The target was a flagellar protein from Pseudomonadaceae, possibly a single domain of it: MSAGLLLGLSLAPPASAVGGQGAPGSWQAHVPGPRLAVPGRERASVPLQPPDLARERRLAEVRWRFALAPSAQVRAWLCHPQRCIELPRNRGRSAALAGLDAGQPLWFRFRLAPRAEPQPVGAIELIVEYR

The starting nanobody, numbered sequentially along its chain, was: EVQLVESGGGLVQPGGSLRLSCAASGFTFSSYIMSWVRQAPGKGLEWVAVIMLNGDSTDYVDSVKGRFTISRDNAKKSLYLQMNSLRAEDTAVYYCARNRIPFTLDYESNIDVRGQGTLVTVSS

A model of the two together, with the target as the first chain:
């Protein structure tokens, strides 16, 4: 549940935080997961675009969550154009992308195990911290 | 005009080696994830290898792991594939490919530009 949809936030101009240019920030994404139909093949999420405020900043920590069926036979990665990291569980956090350009899109890769039956990936939630 | 020009193919005996090169022009090479894909006679395209922007990450189809090495030189705008211990089943036209984001190892949906290809024939 994202508190960022509270429209009362539109009352404030954005710019007064300019003096804190080194200050940490964050953004969130909530997107559909793909259907994994072919054993051994991959599907990606839609690209997760950072806000303009993340430009010229550096990634810090990421936190993710997506639903999988019980006993799902799926491997997952979170990717930046420089590097992908494998995700050991369907939710967690990692600083393994820290220091990379926070202005670049991120995406998930999901690989269905050989001989596995088709499976959906549920809705994906991502929280990205940057500095 | 984006161009990818492959070279280095040829006829080689089983167990031999070849090094493929790809010269890129018309785009900022260092900003793109790059791949090699191949097409064997009468078959569809098969993804072979992928390399991330600075060469930090690579991945390979299982049939070539341990035998093939993808690399890039961003200063020379060049992509390479070192192919060792070649087998008859590696016979194919090999293509240098620029990937769309998001990429996966499912090359069919992720390639936005590829070259004309270079033929590799592995035959005794």
């Amino acid at each position: 549940m994202s508190a960022g949809l509270l429209l009362g936030l539109s009352l404030a101009p954005p710019a007064s935080a300019v003096g804190g240019q080194g200050a940490p920030g964050s953004w969130q994404a909530h997107v559909p997961g793909p259907r994994l139909a072919v054993p051994g093949r991959e599907r990606a999420s839609v690209p997760l675009q950072p806000p303009d405020l993340a430009r010229e900043r550096r990634l810090a920590e990421v936190r993710w969550r997506f639903a999988l069926a019980p006993s799902a036979q799926v491997r997952a990665w979170l990717c930046h154009p420089q590097r992908c990291i494998e995700l050991p569980r369907n939710r967690g956090r990692s600083a393994a992308l820290a220091g990379l350009d926070a202005g670049q899109p991120l995406w998930f890769r999901f690989r269905l195990a050989p001989r596995a039956e088709p499976q959906p990936v549920g809705a994906i939630e991502l929280i990205v911290e940057y500095r | 005009e984006v161009q990818l020009v492959e070279s280095g193919g040829g006829l080689v005996q089983p167990g031999g080696s070849l090094r493929l090169s790809c010269a890129a022009s018309g785009f900022t090479f260092s900003s793109y994830i790059m791949s090699w894909v191949r097409q064997a006679p009468g078959k569809g395209l098969e993804w072979v290898a992928v390399i991330m922007l600075n060469g930090d990450s690579t991945d390979y189809v299982d049939s070539v792991k341990g035998r093939f090495t993808i690399s890039r030189d961003n200063a020379k705008k060049s992509l390479y594939l070192q192919m060792n211990s070649l087998r008859a089943e590696d016979t194919a036209v090999y293509y240098c490919a620029r990937n769309r984001i998001p990429f996966t190892l499912d090359y069919e949906s992720n390639i936005d530009v590829r070259g004309q290809g270079t033929l590799v024939t592995v035959s005794s």

All structures and binding effects described here came from a prediction model, not from laboratory tests.

For I101F with F103L, predicted binding was much lower. In the starting design, I101 had rested against target P81 and W107, while F103 had contacted target C84, W107 and R109. The variant could not be placed reliably, so damage to the packing around W107 was only an inference.

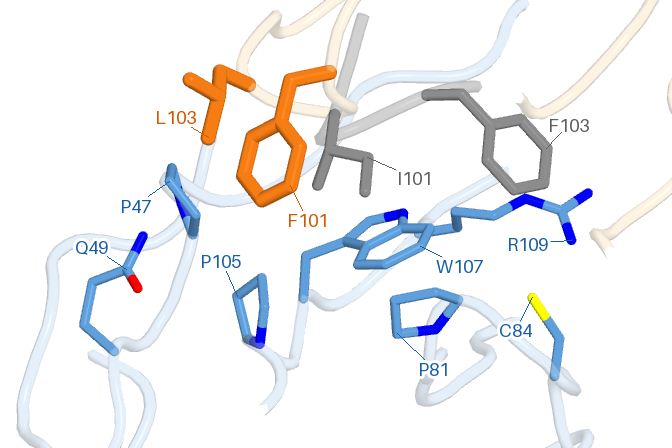
I101F and F103L near target P81, W107 and R109, with old side chains gray, new ones orange and target residues blue. The close-ups each come from a single predicted structure, whose polar contacts are dashed; only those that persist from model to model count as bonds in the text.

The model said I33R with D59I greatly weakened the interface. Binder I33 had touched target W107, and binder D59 had formed salt bridges with target R109 and R111. No dependable pose emerged, but adding a positive charge and removing a negative one plausibly suited this arginine-rich surface poorly.

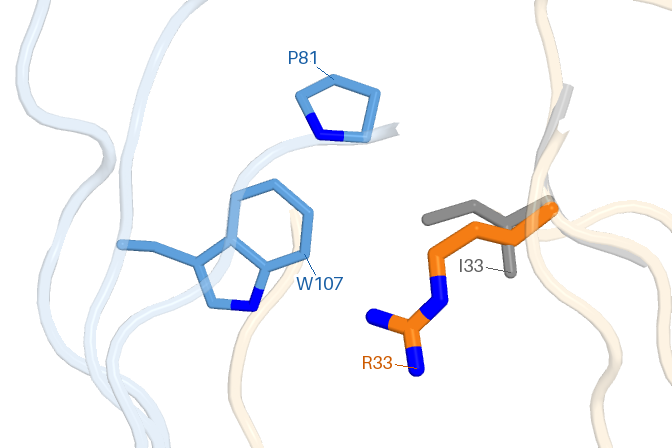
I33R laid onto the earlier pose, beside target P81 and W107.

With L53V and F103V made, binding was likely to be better. Binder V53 kept the leucine's backbone hydrogen bond to target P81 and its packing against P81 and Q82. Binder V103 gave up the phenylalanine's contacts and only grazed target P47, while binder S57 gained a hydrogen bond to the backbone of target C84. Smaller side chains may have let the loops settle differently, though neither edit was tried alone. This variant became the parent sequence.

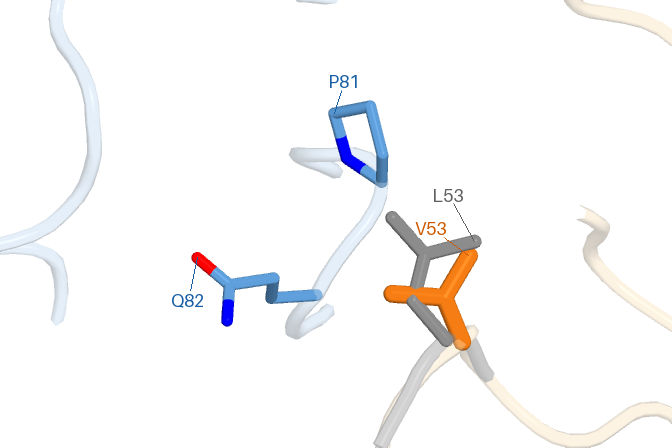
L53V beside target P81 and Q82.

D59S with L105E left the nanobody a much weaker predicted binder. Binder S59 lost the aspartate's salt bridges to target R109 and R111. In a shifted pose, binder E105 paired with R111 but sat close to the like-charged target E42, and it lacked the leucine's backbone bonds to target R43 and A44. Lost attraction and new repulsion may both have contributed.

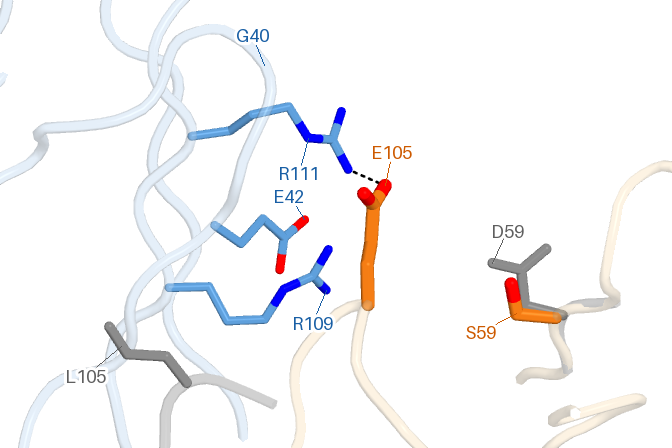
L105E and D59S near target E42, R109 and R111, with the old binder laid onto the new pose.

Upon D59I with D106E, the complex was predicted to form less readily. Binder I59 still lay against target R109 but could form no salt bridges. The pose moved, and binder E106 reached target R41 and E42, where the aspartate had only brushed R43. Those gains apparently did not repay the lost charge pairing.

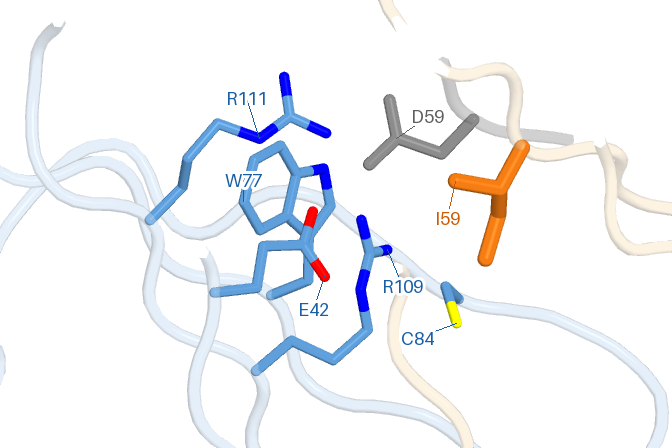
D59I among target E42, W77, R109 and R111.

For S57N with E108M, computed binding was far lower. Binder S57 had contacted target R83 and bonded to the backbone of C84, while binder E108 had skimmed target R41 and E42. The model found no trustworthy arrangement, leaving crowding at position 57 and the loss of an acid as possible causes.

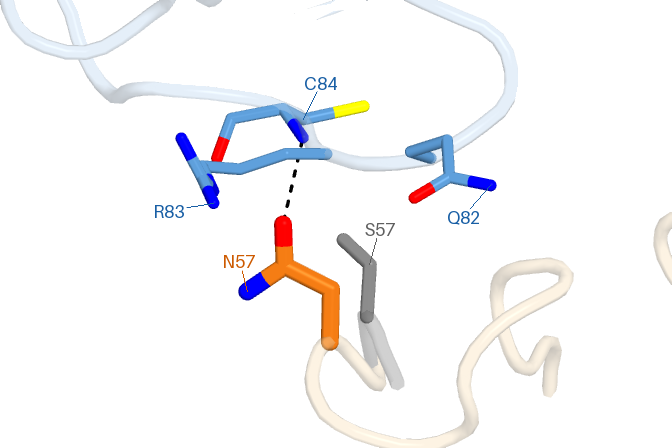
S57N beside target Q82, R83 and C84.

According to the model, L105F with E108D strengthened the interface. Binder L105 had touched target P34 and S45; in the new pose, F105 lay against target R109 and made a backbone hydrogen bond to E42. Binder V103 gained packing and a backbone bond with target W107, although binder S57 lost its contacts and D108 remained peripheral. An aromatic ring can sit favorably against arginine, which may have helped, but the edits were not separated. Both were carried forward into the parent sequence.

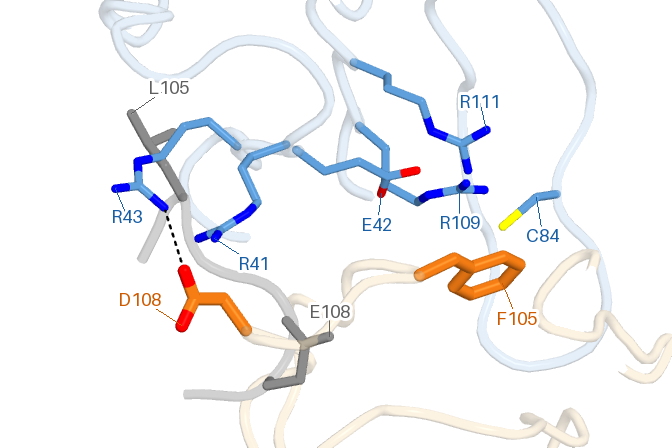
L105F and E108D near target R41, E42 and R109, with the old binder laid onto the new pose.

With M52N and F105K made, binding was likely to be much poorer. Binder M52 had spanned target P81, Q82, R83 and W107, and binder F105 had covered target R109. The variant's placement was uncertain. A short polar asparagine probably could not replace the methionine, and lysine may have been repelled by R109.

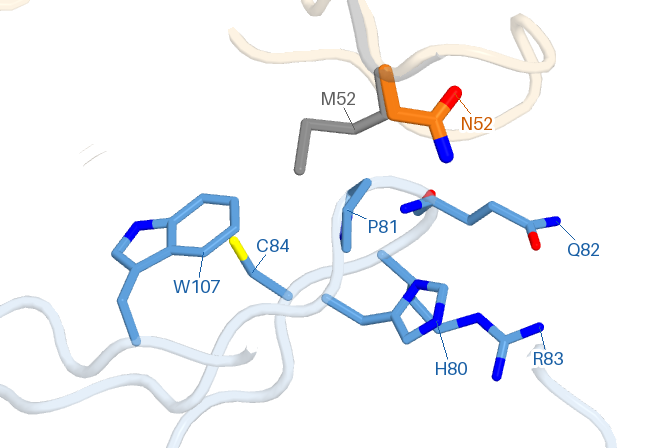
M52N laid onto the earlier pose, near target P81, Q82, R83 and W107.

T104V with D108I made the nanobody a far weaker binder in the prediction. Binder T104 had fitted against target E42, R43 and A44, whereas valine only grazed A44 in an altered pose. Binder position 108 stayed at the fringe of target R41. Since valine nearly matches threonine in shape, the missing hydroxyl may have mattered, as may the missing charge at 108.

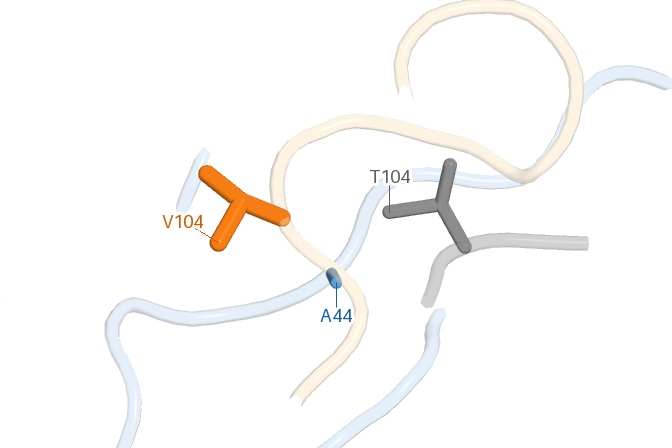
T104V beside target A44, with the old binder laid onto the new pose.

Upon T104H with F105N, the modelled complex formed much less readily. Binder H104 traded the threonine's packing for faint contact with target A44 and S45. Binder N105 left target R109 and hydrogen-bonded to R43 and A44, while the shifted pose separated binder V103 from target W107. The new polar bonds seemed a poor exchange for the lost packing.

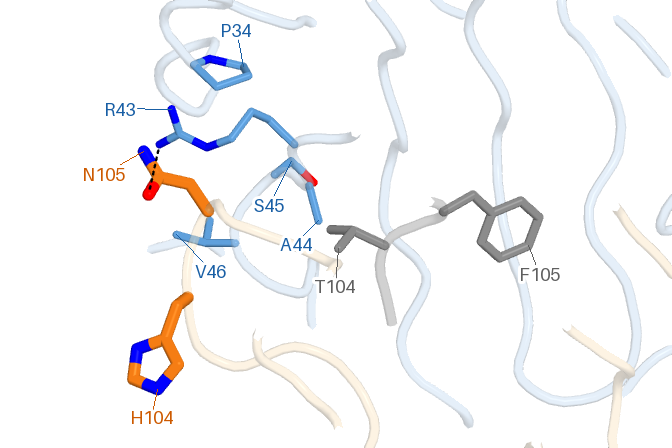
F105N and T104H near target R43, A44 and S45, with the old binder laid onto the new pose.

For V53L with Y107F, expected binding was much lower. Leucine at binder position 53 made the same contacts as valine with target P81 and Q82. Binder F107 still leaned on target R41 but lacked the tyrosine's hydrogen bond to it. That pointed to the hydroxyl, although a cost from restoring leucine could not be excluded.

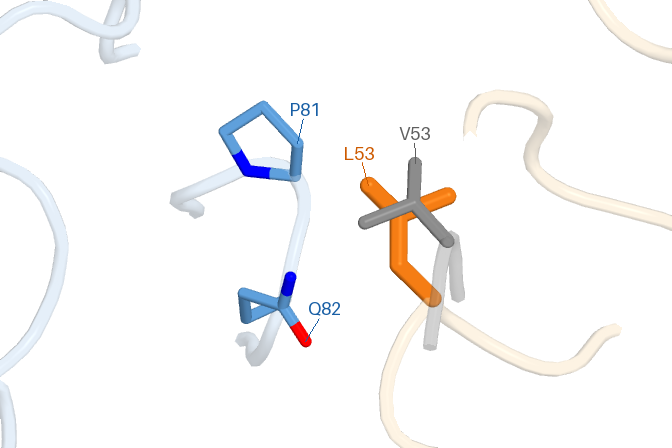
V53L beside target P81 and Q82.

The model said V103K with D108W sharply weakened the interface. Binder K103 lost the valine's packing and backbone bond with target W107 and found no lasting partner. Binder W108 reached target E42, where the aspartate had only skimmed R41, but the pose moved and binder T104 lost target E42 and R43. A long, charged side chain probably fitted badly beside W107.

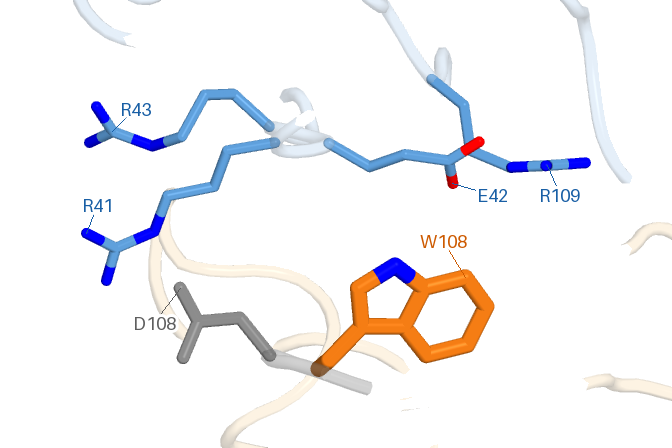
D108W near target R41, E42 and R43, with the old binder laid onto the new pose.

With V103I and D108E made, binding was likely to be far poorer. Binder I103 preserved the valine's interactions with target W107, and binder E108 lost only a marginal touch on target R41. The contacts did not explain so large a drop.

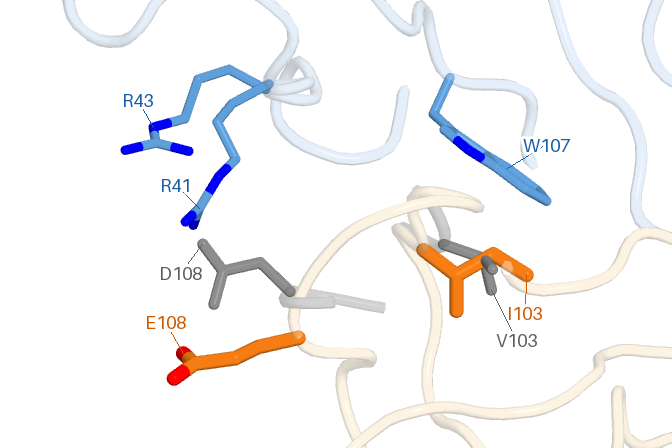
V103I and D108E near target R41, R43 and W107.

I101F with V103P left a much weaker predicted binder. Binder F101 retained target P47 and W107 and added target P105, while binder P103 kept the valine's contacts with W107. Strain from the larger ring or the rigid proline was conceivable, but the contacts themselves showed no cause.

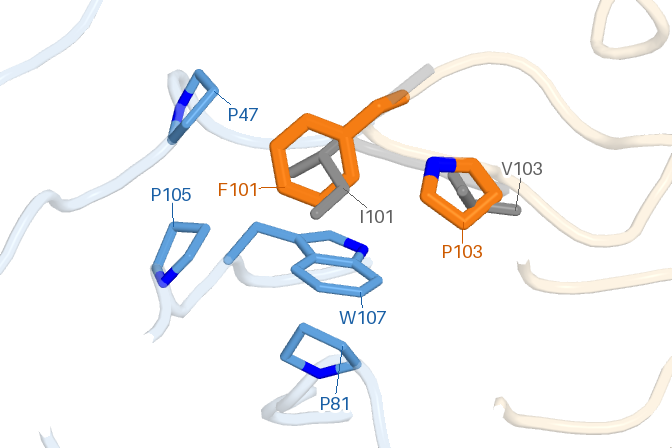
I101F and V103P near target P47, P105 and W107.

Upon T104Q with D106S, the complex was predicted to form far less readily. Binder Q104 abandoned target E42, R43 and A44 for A15 and P47. Binder S106 kept the aspartate's bond to the backbone of target E42 and added one to R41, but binder I101 came away from target P47 and W107. The longer glutamine may have displaced the loop.

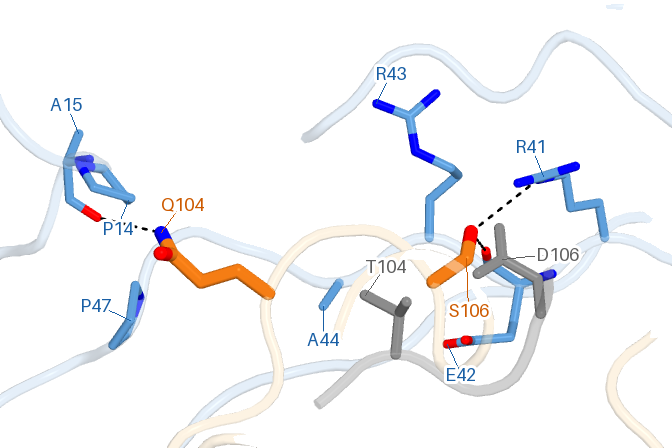
T104Q and D106S near target A15, R41, E42 and P47, with the old binder laid onto the new pose.

The best design carried L53V, F103V, L105F and E108D, and was predicted to bind far better than the start, with a confidently modelled interface: EVQLVESGGGLVQPGGSLRLSCAASGFTFSSYIMSWVRQAPGKGLEWVAVIMVNGDSTDYVDSVKGRFTISRDNAKKSLYLQMNSLRAEDTAVYYCARNRIPVTFDYDSNIDVRGQGTLVTVSS

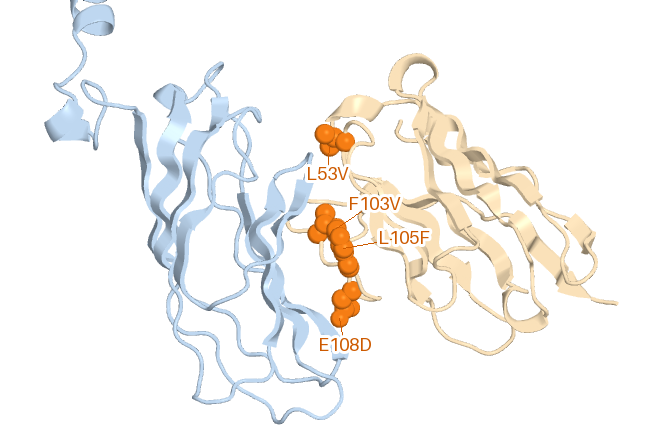
The whole final complex, with the target pale blue, the binder pale orange and side chains that differ from the start as orange spheres.

The predictions favored a nonpolar cover over target W107, supplied by binder I33, M52, I101, P102 and V103, with binder V53 and N54 against the target's P81–Q82 loop. Along target R41 to A44, they favored a compact threonine at binder position 104, aspartate at 106 and a hydrogen-bonding tyrosine at 107, together with an aromatic ring at binder position 105 against target R109. Aspartates at binder positions 59 and 108 also appeared worth keeping, though neither was a main contact in the final pose.

The predictions disfavored variants with positive charge at binder positions 33, 103 or 105, phenylalanine at 101, polar replacements for M52 or F105, or any tested replacement of T104. Even conservative edits could be costly, and new contacts often accompanied poorer predicted binding. Because every variant carried a pair of edits, each preference for a single position remained an inference.